User: The target is the F5/8 type C domain of human contactin-associated protein-like 4.

Target sequence: CDDPLVSALPQASFSSSSELSSSHGPGFARLNRRDGAGGWSPLVSNKYQWLQIDLGERMEVTAVATQGGYGSSNWVTSYLLMFSDSGWNWKQYRQEDSIWGFSGNANADSVVYYRLQPSIKARFLRFIPLEWNPKGRIGMRIEVFGC

Starting minibinder, 91 residues: GRTPEQLVELIAMLRGAAQRAAERAQEASREEFARDLRSFRGVLRDLRKAVRQLRRLAREEGASPASRRAIREGRRAARRHRRLLRRLERQ

This is the structural model for those sequences.
Amino acid sequence: CDDPLVSALPQASFSSSSELSSSHGPGFARLNRRDGAGGWSPLVSNKYQWLQIDLGERMEVTAVATQGGYGSSNWVTSYLLMFSDSGWNWKQYRQEDSIWGFSGNANADSVVYYRLQPSIKARFLRFIPLEWNPKGRIGMRIEVFGC
Amino acid sequence: GRTPEQLVELIAMLRGAAQRAAERAQEASREEFARDLRSFRGVLRDLRKAVRQLRRLAREEGASPASRRAIREGRRAARRHRRLLRRLERQ
């Protein structure tokens, strides 16, 4: 199962810890889109920010993909994933018994894709930026794959 | 509340976003036009809002040279883009 799960979701399925402006809100964080300011950016760039997707029901998530903010110097260079069935109790994604940090983007527009092994079974996902372009801000567009 | 420095930076970013949104709306296919026009209108609204906020702070607390420049450039861009938006809306 490798269907894009996020591209068809309504804007209400996206939320975030904060947004830099209404044009930087989480609803603009769809992969390959250029609308708004070109992606999500939080009010401040630090390690406490998150972009959240509500898949609507418990699903198997087999892969993720990220881009930076279209037309910007804003991209995340590493991030963590967290997931939940309830939206309240969050687990960190792990590989080989360790919290797994993903190498993210090196520019605004290239898509970086990772298959998840093991897959995640959950309703909610959070992308947690850890590092970002030092000459810019956190900026993200994302897709989630599964069934 | 944002500080004047945060608003100066935000205005610069929104000017760039507005220019890109304007270009997309001018080049949009028939199928894309409504979405791209709505996006252009939204970014322009945010730019104007940020400029208004910085002007209010400047009146209350005084303006740095950077704030004055950001206000001037932001207002100029907003006027230019508003004229273009009006033209596109008449199509």

Where does the binder sit?

Advisor: Its first two helices lie against target loops that include L20, S23, R33 through A37, G71 and R137. However believable they seem, all structures and binding outcomes here are computed, not measured. Each variant is compared with the parent sequence, the best design up to that point.

User: What happens with M to F at position 13 and R to D at position 24 of the binder?

Advisor: In the first helix, M13 rests against target L20 and R137, while R24 touches target R34 and hydrogen-bonds to its backbone. The modelled interaction gets much weaker, and the binder has no reliable placement. The ring may fit poorly, or aspartate may be too short and wrongly charged to replace arginine.

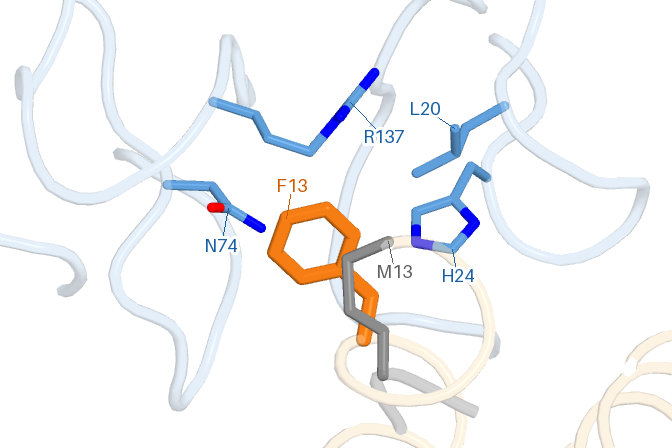
M to F at position 13 near target L20, H24, N74 and R137, with the old side chain gray, the new one orange and target residues blue. In every panel, a dashed line is a polar contact in that particular model; a bond that most other predictions lack is treated as absent in the text.

User: And M to W at position 13 with R to E at position 35?

Advisor: M13 contacts target L20 and R137; R35, in the second helix, lies against the similarly positive target R33. This variant is far less likely to bind, by the model. Its pose is uncertain. Both aromatic replacements at 13 have fared badly, suggesting limited room, though neither comes alone.

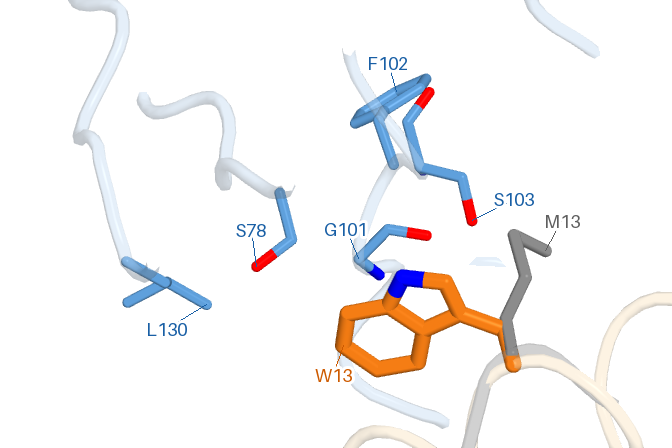
M to W at position 13, with the old binder overlaid on the new pose and target S78, G101, F102, S103 and L130 drawn.

User: What about M to I at position 13 and V to I at position 51?

Advisor: M13 meets target L20 and R137, whereas V51 in the second helix has no lasting target contact. The modelled interface deteriorates. No dependable pose emerges, so contacts cannot explain the loss.

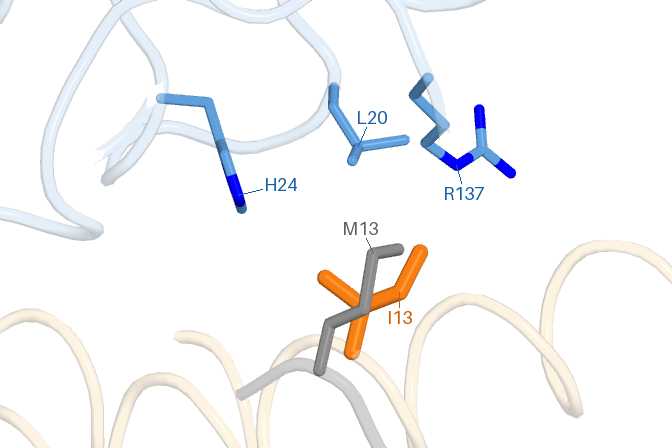
M to I at position 13, with target L20, H24 and R137.

User: And M to I at position 13 with R to E at position 35?

Advisor: Again, M13 touches target L20 and R137, and R35 faces target R33. The modelled interaction gets stronger, and this becomes the parent sequence. I13 keeps methionine's partners, while E35 forms a salt bridge with target R33, despite touching the negative target D35. Binder E32 and D36 gain salt bridges to target R34, and R24 reaches target Y70, though V43 loosens from target G36.

Turning repulsion into attraction probably helps. This variant also differs from the tryptophan one only at 13, so the model clearly prefers isoleucine there.

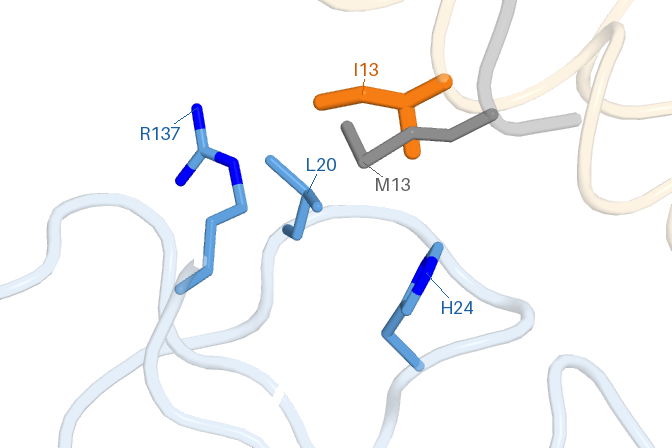
M to I at position 13, beside target L20, H24 and R137.

User: How about L to I at position 10 and E to H at position 35?

Advisor: L10, in the first helix, leans on target L20, and E35 pairs with target R33. By the model, binding is less likely. I10 still touches target L20, but H35 has no steady partner and binder S39 loses target D35. New contacts with target S21, L43 and S72 apparently cannot offset the missing salt bridge.

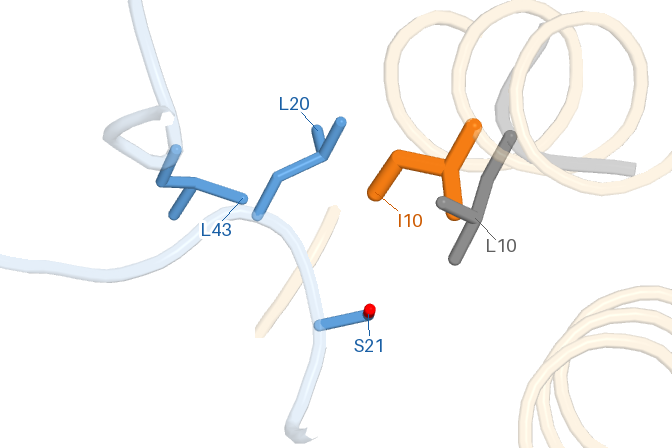
L to I at position 10, with target L20, S21 and L43.

User: What do S to H at position 39 and D to L at position 46 do?

Advisor: Both lie in the second helix. S39 nestles against target D35 and G36, hydrogen-bonding to the latter's backbone; D46 hydrogen-bonds to the side chain and backbone of target S23. The modelled interface deteriorates sharply, leaving no trustworthy pose. Leucine cannot make aspartate's hydrogen bonds, and histidine may crowd serine's spot.

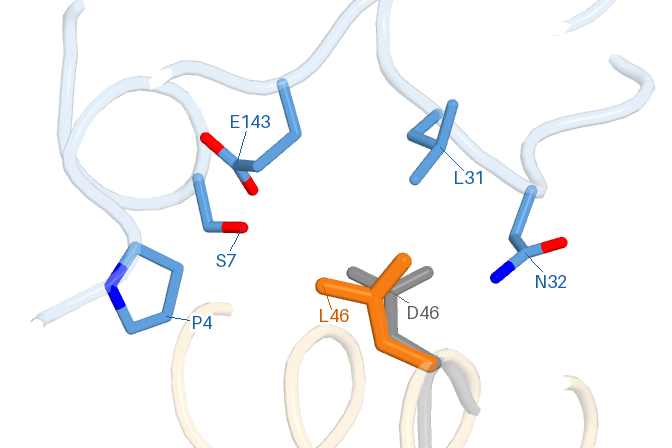
D to L at position 46, with the old binder overlaid on the new pose and target P4, S7, L31, N32 and E143 drawn.

User: And D to E at position 36 with D to L at position 46?

Advisor: Binder D36 pairs with target R34, and D46 holds target S23. The modelled interaction is much weaker, with the placement unresolved. Since glutamate preserves the charge at 36, losing D46's hydrogen bonds seems the likelier cause.

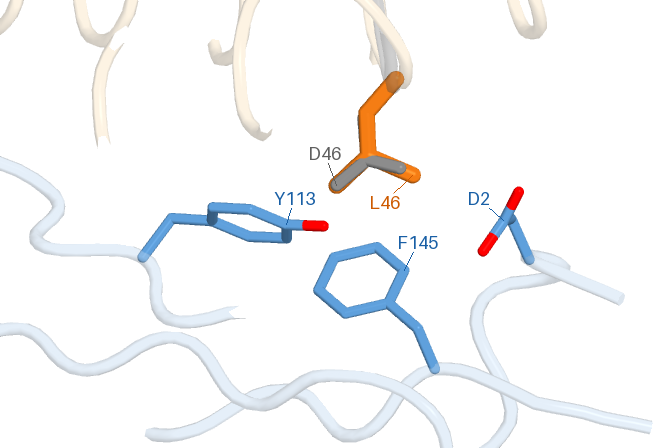
D to L at position 46, with the old binder overlaid on the new pose and target D2, Y113 and F145 drawn.

User: What about E to D at position 35 and S to Y at position 39?

Advisor: E35 bridges to target R33, and S39 sits against target D35 and G36. Binding becomes far less likely, by the model, and no pose is convincing. Tyrosine may be too large so near the target backbone, while the shorter acid may struggle to reach target R33.

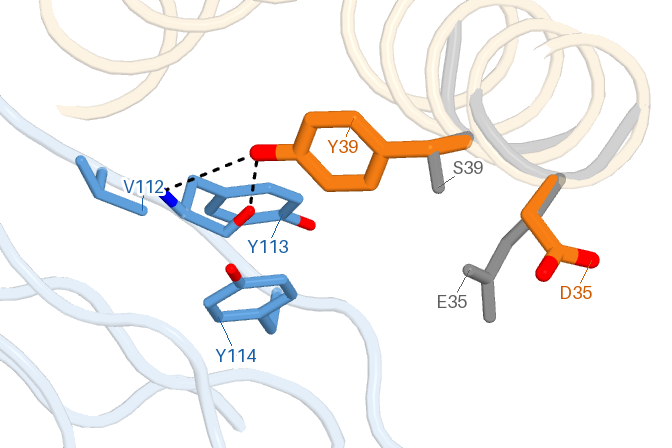
S to Y at position 39 and E to D at position 35, with the old binder overlaid on the new pose and target V112, Y113 and Y114 drawn.

User: And E to D at position 9 with D to H at position 46?

Advisor: E9, in the first helix, forms a salt bridge with target R137; D46 bonds to target S23. The modelled interaction weakens greatly. The pose is unreliable, but histidine is plausibly a poor substitute for a compact, charged hydrogen-bond acceptor. Shortening E9 could also contribute.

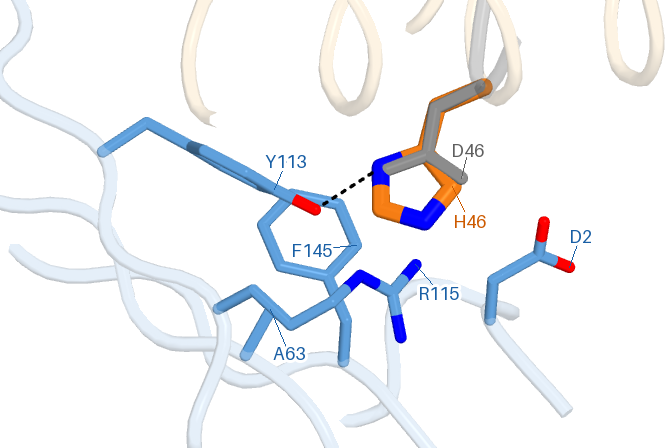
D to H at position 46, with the old binder overlaid on the new pose and target D2, A63, Y113, R115 and F145 drawn.

User: How do A to L at position 21 and E to R at position 35 fare?

Advisor: A21, in the first helix, has no steady partner, while E35 pairs with target R33. The modelled interface deteriorates badly. L21 only grazes target G36. R35 gains a salt bridge to target D35 but puts positive charge beside target R33 again. Binder R24 loses a hydrogen bond to target G36, and S39 loses target D35. Repulsion and these losses may outweigh new contacts with target S22 and A37.

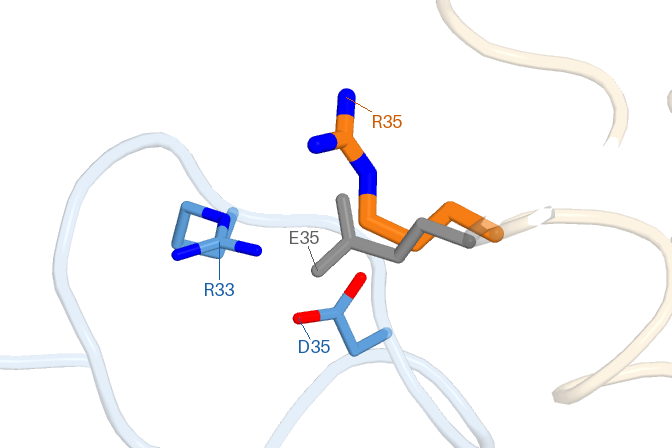
E to R at position 35, with target R33 and D35.

User: What about L to I at position 10 and V to Q at position 43?

Advisor: L10 contacts target L20; V43, in the second helix, just brushes target S23, G36 and A37. This variant is much less likely to bind, by the model, and its placement is doubtful. Glutamine may be too long or polar here, though I10 has now appeared in two losing variants.

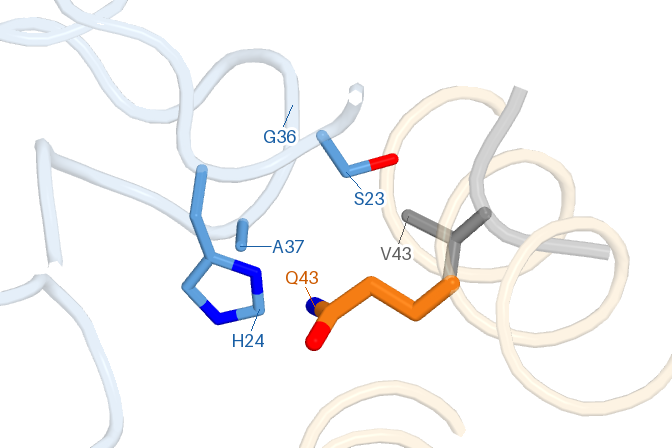
V to Q at position 43, with target S23, H24, G36 and A37.

User: And E to D at position 32 with D to Q at position 46?

Advisor: E32, in the second helix, bridges to target R34, and D46 bonds to target S23. The modelled interaction gets far weaker, without a settled pose. Leucine, histidine and glutamine at 46 all accompany large losses, suggesting that aspartate's size and charge matter, although each comes with another mutation.

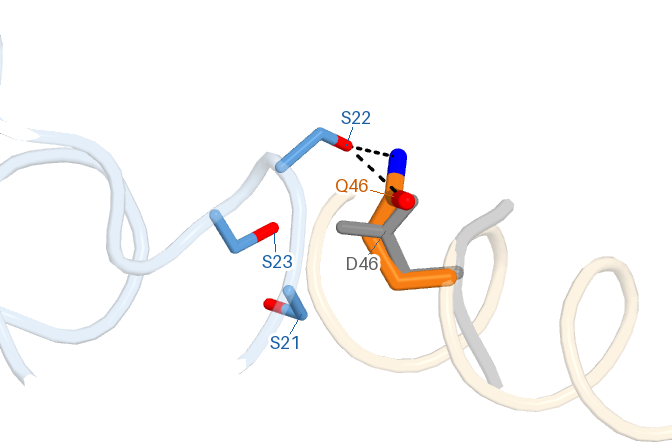
D to Q at position 46, with target S21, S22 and S23.

User: What do E to Q at position 61 and S to A at position 67 do?

Advisor: Neither E61 in the second helix nor S67 in the third steadily touches the target. The modelled interaction is essentially unchanged, and the parent sequence stays. The replacements also lack lasting contacts, which probably explains why.

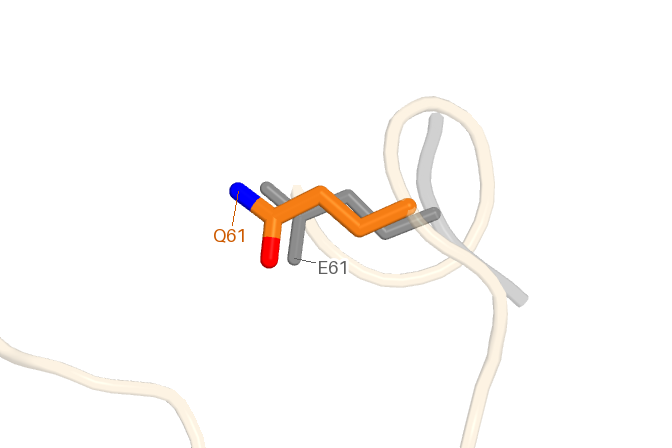
E to Q at position 61, with no target residue near enough to draw.

User: How about G to E at position 16 and G to L at position 42?

Advisor: G16, in the first helix, has no steady partner, and G42, in the second, skims target S23. The modelled interface improves, and both mutations carry forward. L42 lies against target S23 and F28, while E16 finds no lasting contact. Binder R20 gains target S72, V43 gains target A37, and D46 adds a hydrogen bond to the target S22 backbone.

Leucine likely fills space beside the aromatic ring that glycine leaves empty. Replacing either glycine may also steady its helix, so the credit could be shared.

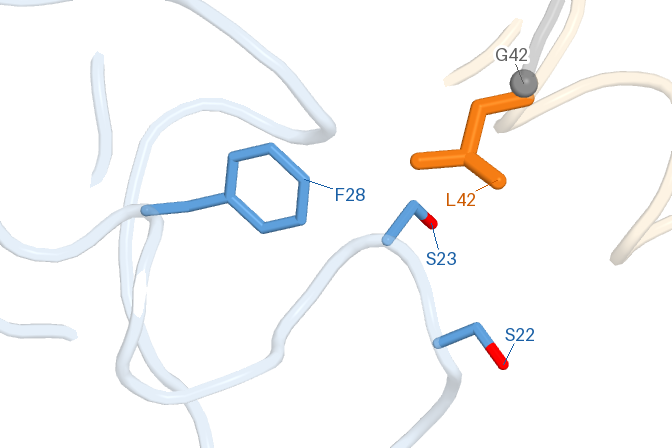
G to L at position 42, with target S22, S23 and F28.

User: And E to D at position 9 with V to I at position 43?

Advisor: E9 pairs with target R137, and V43 touches target A37. The modelled interaction gets slightly stronger, making this the parent sequence. D9 gives up the salt bridge, and I43 settles against target G36. Binder R2 gains target L43, R20 trades target S72 for a hydrogen bond to target G71, and R24 loses its bonds to the backbone of target R34 and G36.

These mixed changes offer no clear explanation, though isoleucine may fit a little better. Tolerance of D9 also points toward H46 as the problem in their earlier pairing.

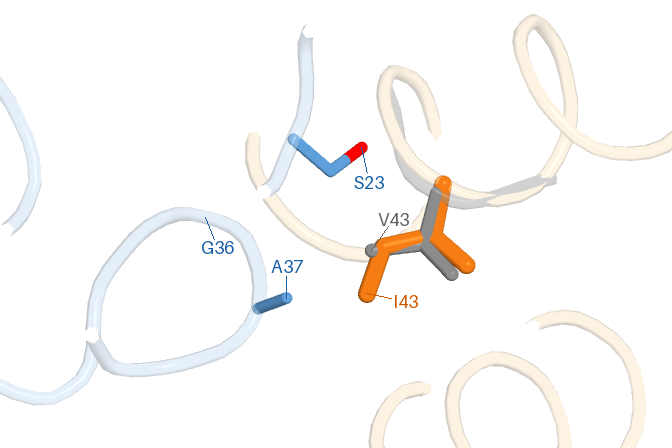
V to I at position 43, with target S23, G36 and A37.

User: What happens with R to V at position 2 and I to N at position 43?

Advisor: R2, in the opening loop, hydrogen-bonds to the backbone of target L20 and touches target L43. Binder I43 meets target G36. By the model, binding is far less likely, and the pose is uncertain. Valine lacks arginine's reach and hydrogen-bonding group, while asparagine, like glutamine earlier, may be too polar for position 43.

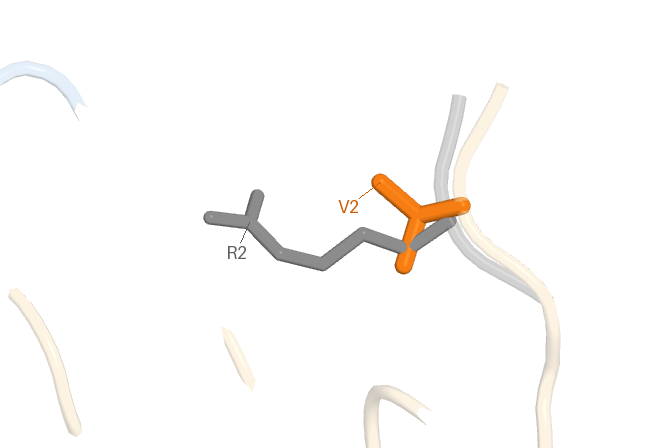
R to V at position 2, with the old binder overlaid on the new pose and no target residue near enough to draw.

User: And R to Y at position 2 with L to F at position 10?

Advisor: R2 engages target L20 and L43, and L10 rests on target L20. The modelled interface deteriorates severely. Y2 loses the backbone hydrogen bond and scarcely reaches target L43, while F10 contacts both target leucines. Despite gains at target S22 and A37, binder I13, R20 and R24 lose contacts with target R137, G71 and R34, respectively. The larger ring at 10 or the lost arginine anchor may shift the first helix.

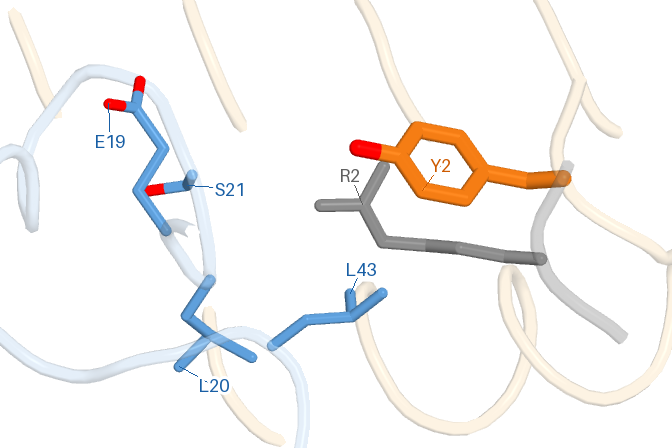
R to Y at position 2, with target E19, L20, S21 and L43.

User: Which design comes out best, and what does this target want?

Advisor: The best carries D9, I13, E16, E35, L42 and I43. Its modelled interaction is far stronger than the starting design's, with a confidently predicted interface.

Final sequence: GRTPEQLVDLIAILREAAQRAAERAQEASREEFAEDLRSFRLILRDLRKAVRQLRRLAREEGASPASRRAIREGRRAARRHRRLLRRLERQ

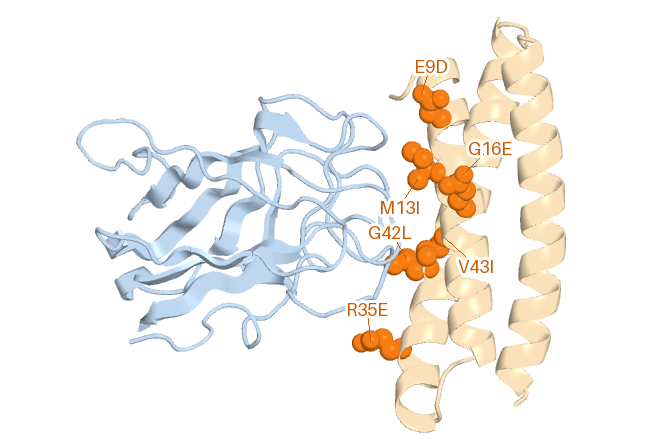
The final complex, with the target pale blue, the binder pale orange and side chains that differ from the start as orange spheres.

The predictions favor acids at binder positions 32, 35 and 36 facing target R33 and R34, particularly glutamate at 35. Further along that helix, they favor a small serine at 39 against the target backbone, leucine at 42 beside target F28, isoleucine or valine at 43, and aspartate at 46 hydrogen-bonding to target S21 through S23.

Around target L20, they favor binder R2 for its hydrogen bond and aliphatic L10 and I13 for nonpolar contact. Binder R20 and R24 extend the interface to target G71, Y70 and R34, while the salt bridge from position 9 appears dispensable.

The predictions argue against aromatic rings at binder positions 10 and 13, bulk at 39, arginine or histidine at 35, polar amides at 43, and replacing R2 or D46. Because the mutations come in pairs, most of these single-position preferences remain inferences.